The target is a viral C2H2-type domain-containing protein: MLLRAILGRLSMATATESDDETPVYECLVCQKEYYQHELEDHASHCFGYHPDMGEDVLMLKFEQI

The starting design is an 82-residue minibinder: SEERAKKFLKAMIREAERIVEKEEEDNVDEKVIIFVSHIAFLINKLLGSKKGLELGEKLMESKKFTKKELMEFLEEMKKLIN

A model of the two together, with the target as the first chain:
Amino acid sequence: MLLRAILGRLSMATATESDDETPVYECLVCQKEYYQHELEDHASHCFGYHPDMGEDVLMLKFEQI
Amino acid sequence: SEERAKKFLKAMIREAERIVEKEEEDNVDEKVIIFVSHIAFLINKLLGSKKGLELGEKLMESKKFTKKELMEFLEEMKKLIN
């Protein structure tokens, strides 16, 4: 097991494989983190939303961590 | 990063232009005006532009703008992002 992960520490140092398979995104607007399945719900309640805007534009506010 | 913020904001402005273009000249939906104001506020929040804040406040104060006026606001916002 390669325990030099982000932990260098700790926490149990290493994430499970399911954690590595679950991408996390940061919203540029609110600077909070979300899983991929949470993005659509957050985006419709986040600042700078209009129902006619394209989903590809809406998703640009999220950056995968 | 500033580059990602600019890419996002440029896309938002283009989307706003598309939405505004579909409105009636003298009867623009308040939700569209609010959307444009939110973009202006985001220019301030993400890039630190004081002019972005001023534009957003002006849009929210009146909320009664023609399509032409909103397009002029959007053009000014494009200059802020460059």
């Amino acid at each position: 097991m390669l325990l030099r992960a982000i932990l260098g520490r700790l926490s149990m140092a290493t994430a499970t494989e399911s954690d590595d398979e679950t991408p996390v995104y940061e919203c540029l607007v609110c600077q909070k983190e979300y899983y991929q399945h949470e993005l659509e719900d957050h985006a419709s309640h986040c600042f700078g939303y209009h129902p006619d805007m394209g989903e590809d534009v809406l998703m640009l506010k999220f950056e995968q961590i | 990063s500033e580059e990602r913020a600019k890419k996002f904001l440029k896309a938002m402005i283009r989307e706003a232009e598309r939405i505004v273009e579909k409105e009636e000249e003298d009867n623009v939906d308040e939700k569209v005006i609010i959307f444009v104001s939110h973009i202006a506020f985001l220019i301030n929040k993400l890039l630190g532009s004081k002019k972005g804040l001023e534009l957003g406040e002006k849009l929210m104060e009146s909320k009664k703008f023609t399509k032409k006026e909103l397009m002029e606001f959007l053009e000014e916002m494009k200059k802020l992002i460059n």

The site on the target combines loop residues (Leu28, Val29, Phe47 to His50, Asp52 and Met53), a helix (Val57 and Met59 to Lys61) and a strand (Phe62 and Glu63). The binder's first helix initially reaches from target Glu63 to His50, while its second lies mainly along the loop around target Gly48. All complexes here are computer models, so the outcomes drawn from them are predictions, not measurements.

Q: In the binder's second helix, His38 touches target Phe47 and hydrogen-bonds to the Gly48 backbone, while Ile39 makes no consistent contact. How does H38D with I39T compare with the start?

A: It ranks higher and becomes the current lead. Asp38 keeps the histidine's contacts, and Thr39 stays off the target. Elsewhere, binder Lys7 gains target Leu60 and binder Met12 loses target Met53. These shifts do not clearly explain the gain.

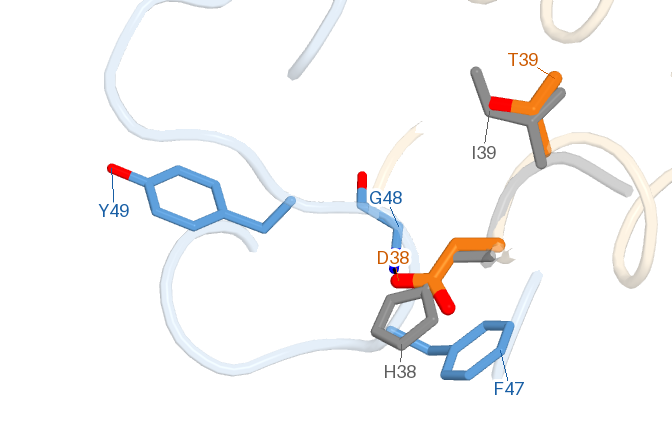
H38D and I39T near target Phe47, Gly48 and Tyr49, with old side chains gray, new ones orange and target residues blue. Each close-up shows one of several predicted models, with close polar atoms joined by dashes; the description keeps to bonds found in a majority of the models.

Q: Binder Ala5, in the first helix, grazes target Leu28, and binder Phe41, in the second, rests on target Phe47. What comes of A5L with F41L?

A: The pair is predicted to be neutral and is not kept. Leu5 settles against target Leu28 and Leu41 still meets Phe47, but binder Arg4 loses target Glu63. The edits may each matter little, or they may cancel.

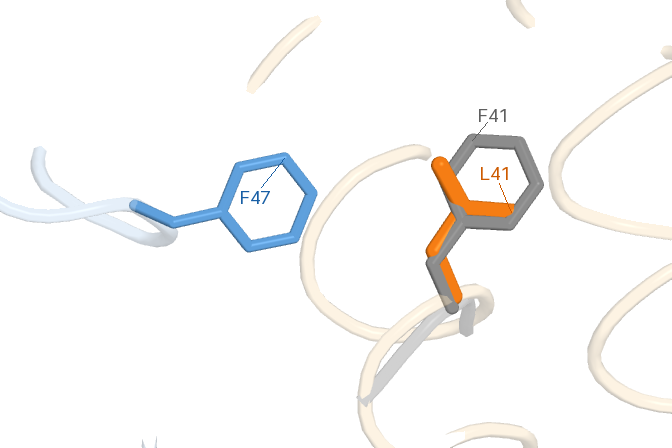
F41L beside target Phe47.

Q: Glu15, in the binder's first helix, lies against target Met53 and Val57. How does E15L fare?

A: It ranks far lower and is dropped. The model cannot place this mutant reliably, so its contacts are unknown. Hydrophobic neighbors are apparently not enough to make leucine suitable here.

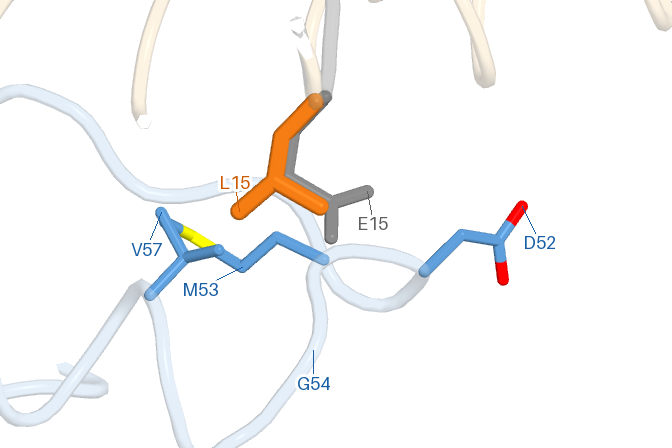
E15L overlaid on the earlier design's pose, with target Asp52, Met53, Gly54 and Val57.

Q: Phe8, in the binder's first helix, contacts target Val29, Leu60 and Lys61. What does F8L do?

A: The edit is predicted to be beneficial and is carried forward. Leu8 gives up target Val29 but holds Leu60 and Lys61. Leucine may fit against the target helix more comfortably than a rigid ring while still burying nonpolar surface.

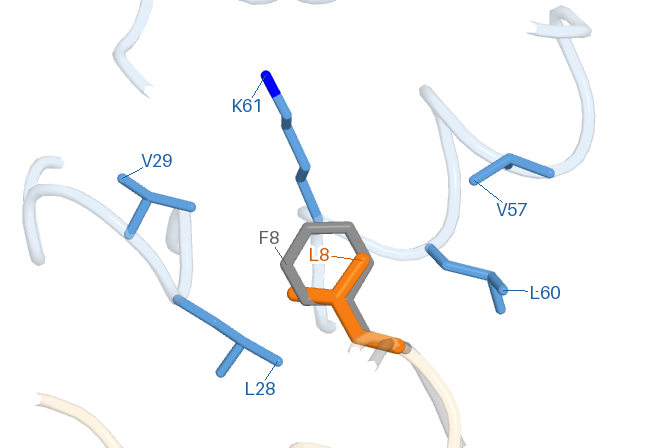
F8L among target Leu28, Val29, Val57, Leu60 and Lys61.

Q: Next door, binder Lys7 leans on target Leu60. What is expected of K7R?

A: The mutant ranks about level with the current lead, so lysine stays. Arg7 only brushes target Leu60, which suggests that close contact here is not essential.

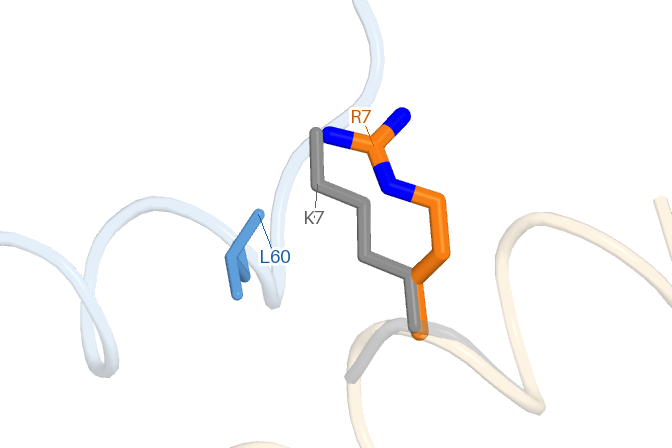
K7R beside target Leu60.

Q: Ile19, farther along the binder's first helix, meets target His50 and Asp52. How does I19V compare?

A: It is expected to be a weaker binder and is set aside. Val19 retains target His50 but loses Asp52. With one carbon fewer, valine probably cannot cover as much of this loop.

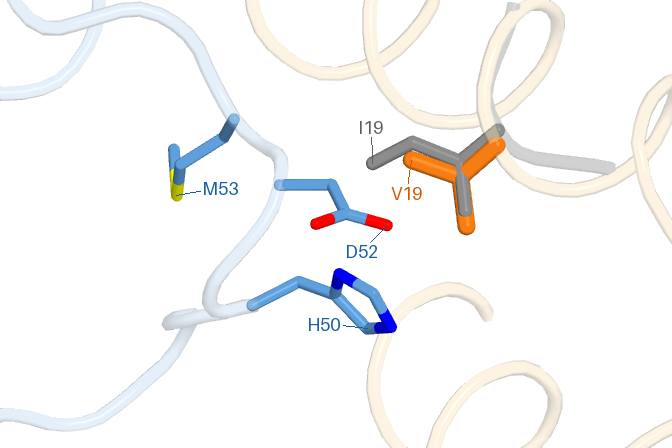
I19V with target His50, Asp52 and Met53.

Q: Binder Arg4, in the first helix, touches target Leu28 and hydrogen-bonds to the Phe62 backbone, while binder Leu8 contacts target Leu60 and Lys61. What follows from R4W with L8F?

A: The pair is predicted to be strongly deleterious and is rejected. No dependable bound arrangement emerges. Phenylalanine already ranks below leucine at position 8, and tryptophan may be unable to reproduce arginine's backbone bond, but their shares of the loss are unknown.

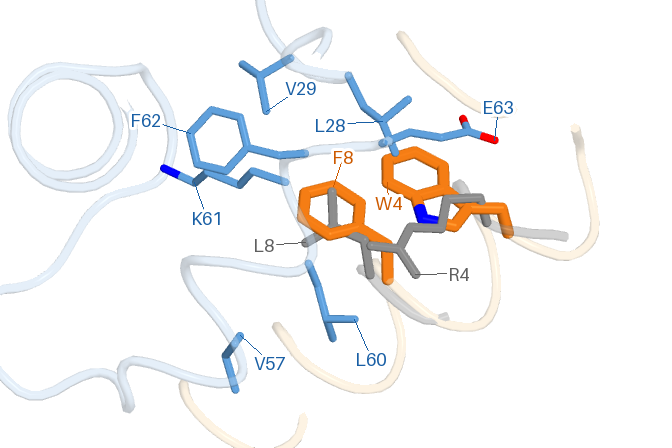
R4W and L8F overlaid on the earlier design's pose, near target Leu28, Leu60, Lys61 and Phe62.

Q: Binder Ala5 now has no consistent contact, and Lys31, in the binder's second helix, skims target His50. Where does A5K with K31S rank?

A: Far higher, making it the current lead. Ser31 hydrogen-bonds to target His50 and Lys5 lightly touches Leu28, although binder Asp38 loses its bond to the target Gly48 backbone. A short hydroxyl side chain may suit the histidine better than a flexible lysine does, but neither edit is tested alone.

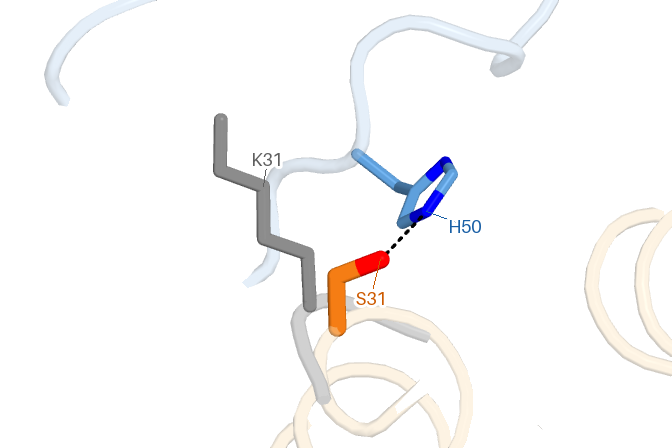
K31S beside target His50.

Q: Binder Leu8 now touches target Leu28, Leu60 and Lys61. Phe35, in the binder's second helix, spans target Gly48, Tyr49, His50 and Met53. What happens with L8V and F35L?

A: This mutant is expected to be a much weaker binder and is discarded. Val8 loses target Leu28, and Leu35 loses Gly48 and Tyr49. Binder Ser1 and Lys7 also lose contacts, while Arg4 and Lys45 gain some. The smaller side chains plausibly leave the interface underfilled, though either edit could dominate.

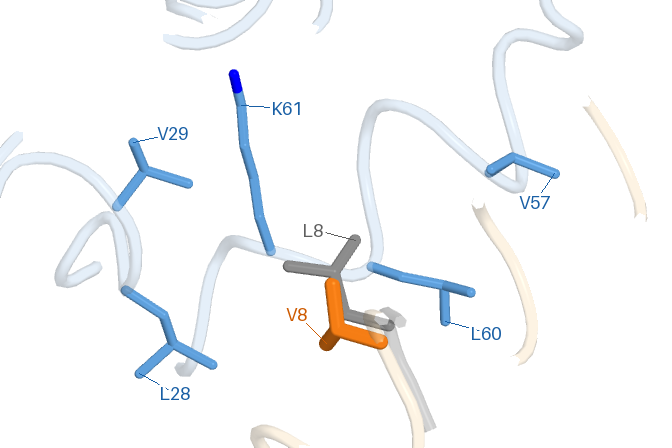
L8V among target Leu28, Val29, Val57, Leu60 and Lys61.

Q: Binder Glu15 now touches target Val57, hydrogen-bonds to the Gly54 backbone and sits near the similarly charged Asp56. Lys45, in the binder's second helix, grazes target Val29. How does E15Y with K45G do?

A: It ranks far lower, leaving the current lead in place. Tyr15 lies against target His50, Asp52 and Met53 and bonds to the Pro51 backbone, while Gly45 has no lasting contact. Binder Arg18 and Ile19 both lose target Asp52. The ring may displace these neighbors, and glycine may destabilize its helix.

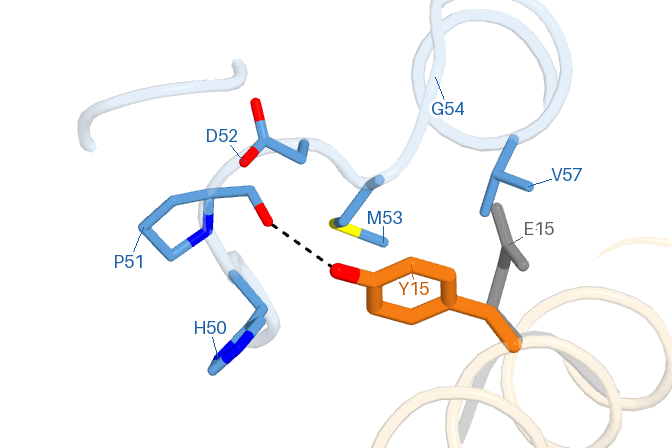
E15Y with target His50 through Gly54 and Val57.

Q: Leu42, in the binder's second helix, nestles against target Val29 and Phe47. What is the effect of L42M?

A: It is predicted to be highly deleterious, so leucine remains. Met42 has the same partners, and binder Asp38 even regains its bond to target Gly48, so the contacts do not explain the drop. Leucine's branched shape may simply fit better.

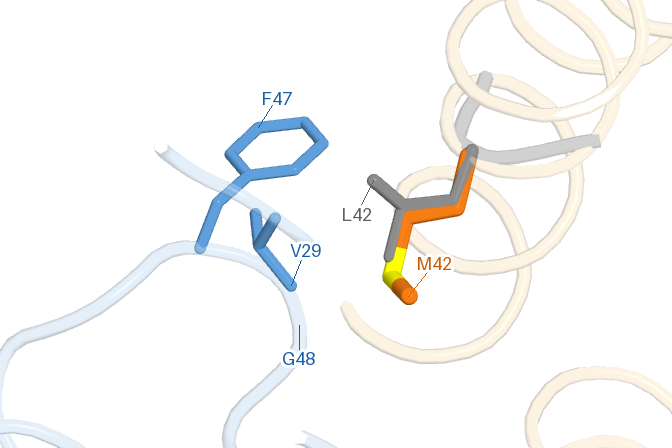
L42M with target Val29, Phe47 and Gly48.

Q: Leu55, in the binder's third helix, has no regular contact with the target. What does L55I do?

A: The ranking is essentially unchanged, and the edit is not adopted. Ile55 is also off the interface, where this conservative swap seems to be tolerated.

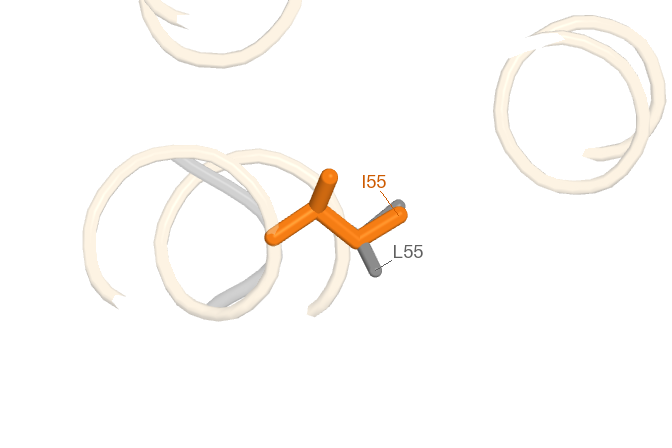
L55I, with no target residue near enough to draw.

Q: Binder Glu15 still touches target Val57 and bonds to Gly54, close to Asp56. Leu46, in the binder's second helix, just reaches target Leu28. How does E15V with L46M fare?

A: The mutant is expected to be a stronger binder and becomes the current lead. Val15 contacts target Met53 and Val57, and Met46 covers Leu28 and Val29. Binder Arg4 gains a bond to the target Met59 backbone, while binder Leu8 loses target Leu28 and binder Ser31 loses its bond to target His50. Valine may relieve charge repulsion without the bulk of leucine or tyrosine, and methionine may add useful reach, but their effects cannot be separated.

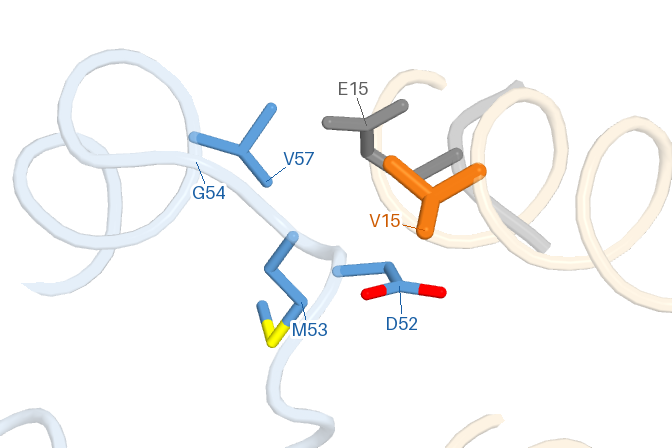
E15V with target Asp52, Met53, Gly54 and Val57.

Q: Binder Lys5 now rests on target Leu28, and binder Met46 on target Leu28 and Val29. What comes of K5M with M46I?

A: The pair ranks far lower and is not kept. Met5 maintains contact with target Leu28, whereas Ile46 scarcely reaches it and loses Val29. Isoleucine's shorter reach is a likely cause, although K5M may contribute.

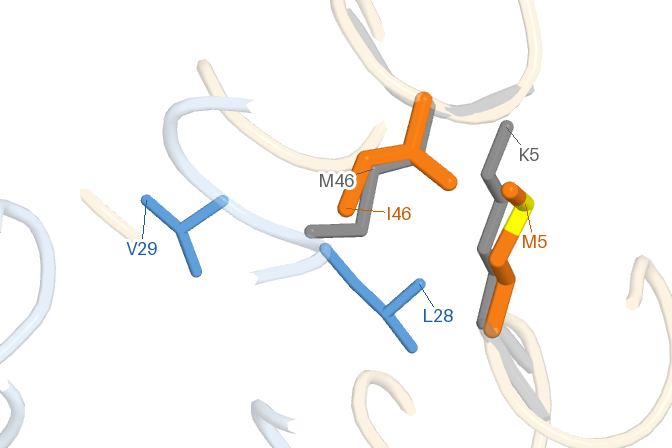
K5M and M46I beside target Leu28 and Val29.

Q: Ser1, at the binder's amino terminus, hydrogen-bonds to target Glu63 through both backbone and side chain. How does S1T compare?

A: The edit is predicted to be strongly deleterious, and serine stays. Thr1 makes the same bonds, so the contacts offer no explanation.

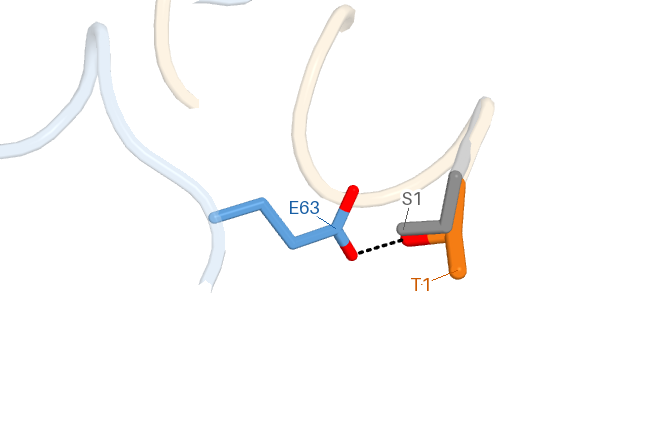
S1T beside target Glu63.

Q: Binder Leu8 contacts target Leu60 and Lys61, and binder Phe41 meets target Phe47. What is expected of L8A with F41H?

A: It ranks far below the current lead and is dropped. Its placement on the target is too uncertain to assign contacts. Alanine probably leaves a gap, and the more polar histidine may be a poorer partner for target Phe47, but neither edit is isolated.

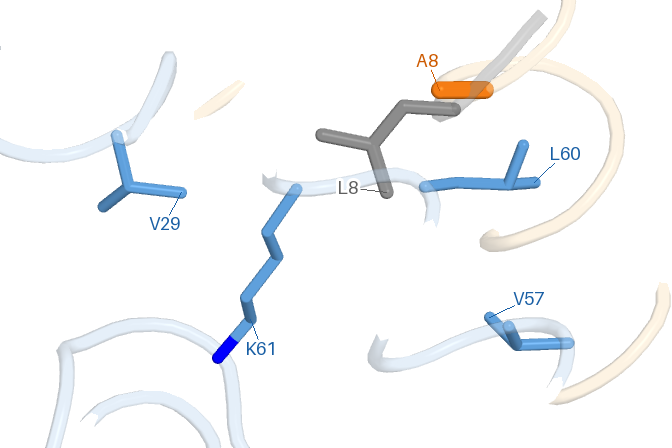
L8A overlaid on the earlier design's pose, with target Val29, Val57, Leu60 and Lys61.

The best design overall carries A5K, F8L, E15V, K31S, H38D, I39T and L46M, ranks far higher than the start and has a confidently predicted interface: SEERKKKLLKAMIRVAERIVEKEEEDNVDESVIIFVSDTAFLINKMLGSKKGLELGEKLMESKKFTKKELMEFLEEMKKLIN

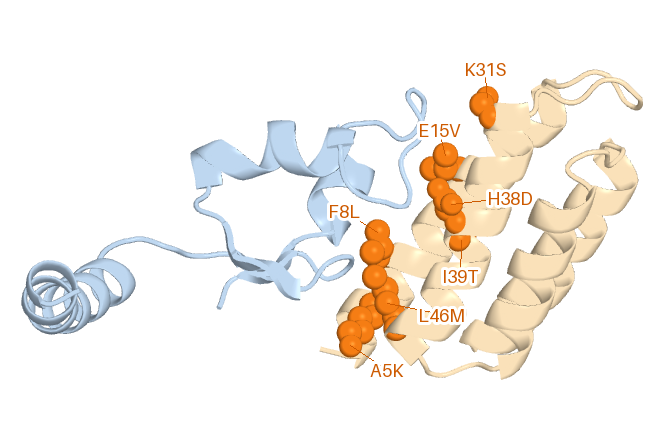
The final complex, with the target pale blue, the binder pale orange and side chains that differ from the start as orange spheres.

Against this target, the predictions favor closely sized hydrophobic side chains on the binder's first two helices. In the first, Leu8 meets target Leu60 and Lys61, compact Val15 meets Met53 and Val57, and Ile19 reaches His50 and Asp52. In the second, aromatic Phe35 covers the target loop around Tyr49, Phe41 and Leu42 share target Phe47, and long Met46 extends to target Leu28 and Val29.

The favored polar residues are binder Ser1, bonding to target Glu63, and binder Arg4, bonding to the target backbone at Met59 and Phe62. Binder Lys5 with Ser31, and Asp38 with Thr39, are supported only as pairs.

The predictions argue against placing threonine at binder position 1, phenylalanine at 8, leucine at 15, valine at 19 or methionine at 42. Paired edits also cast doubt on tryptophan at 4, side chains smaller than leucine at 8, tyrosine at 15, leucine at 35 and isoleucine at 46, as well as the accompanying K5M, F41H and K45G.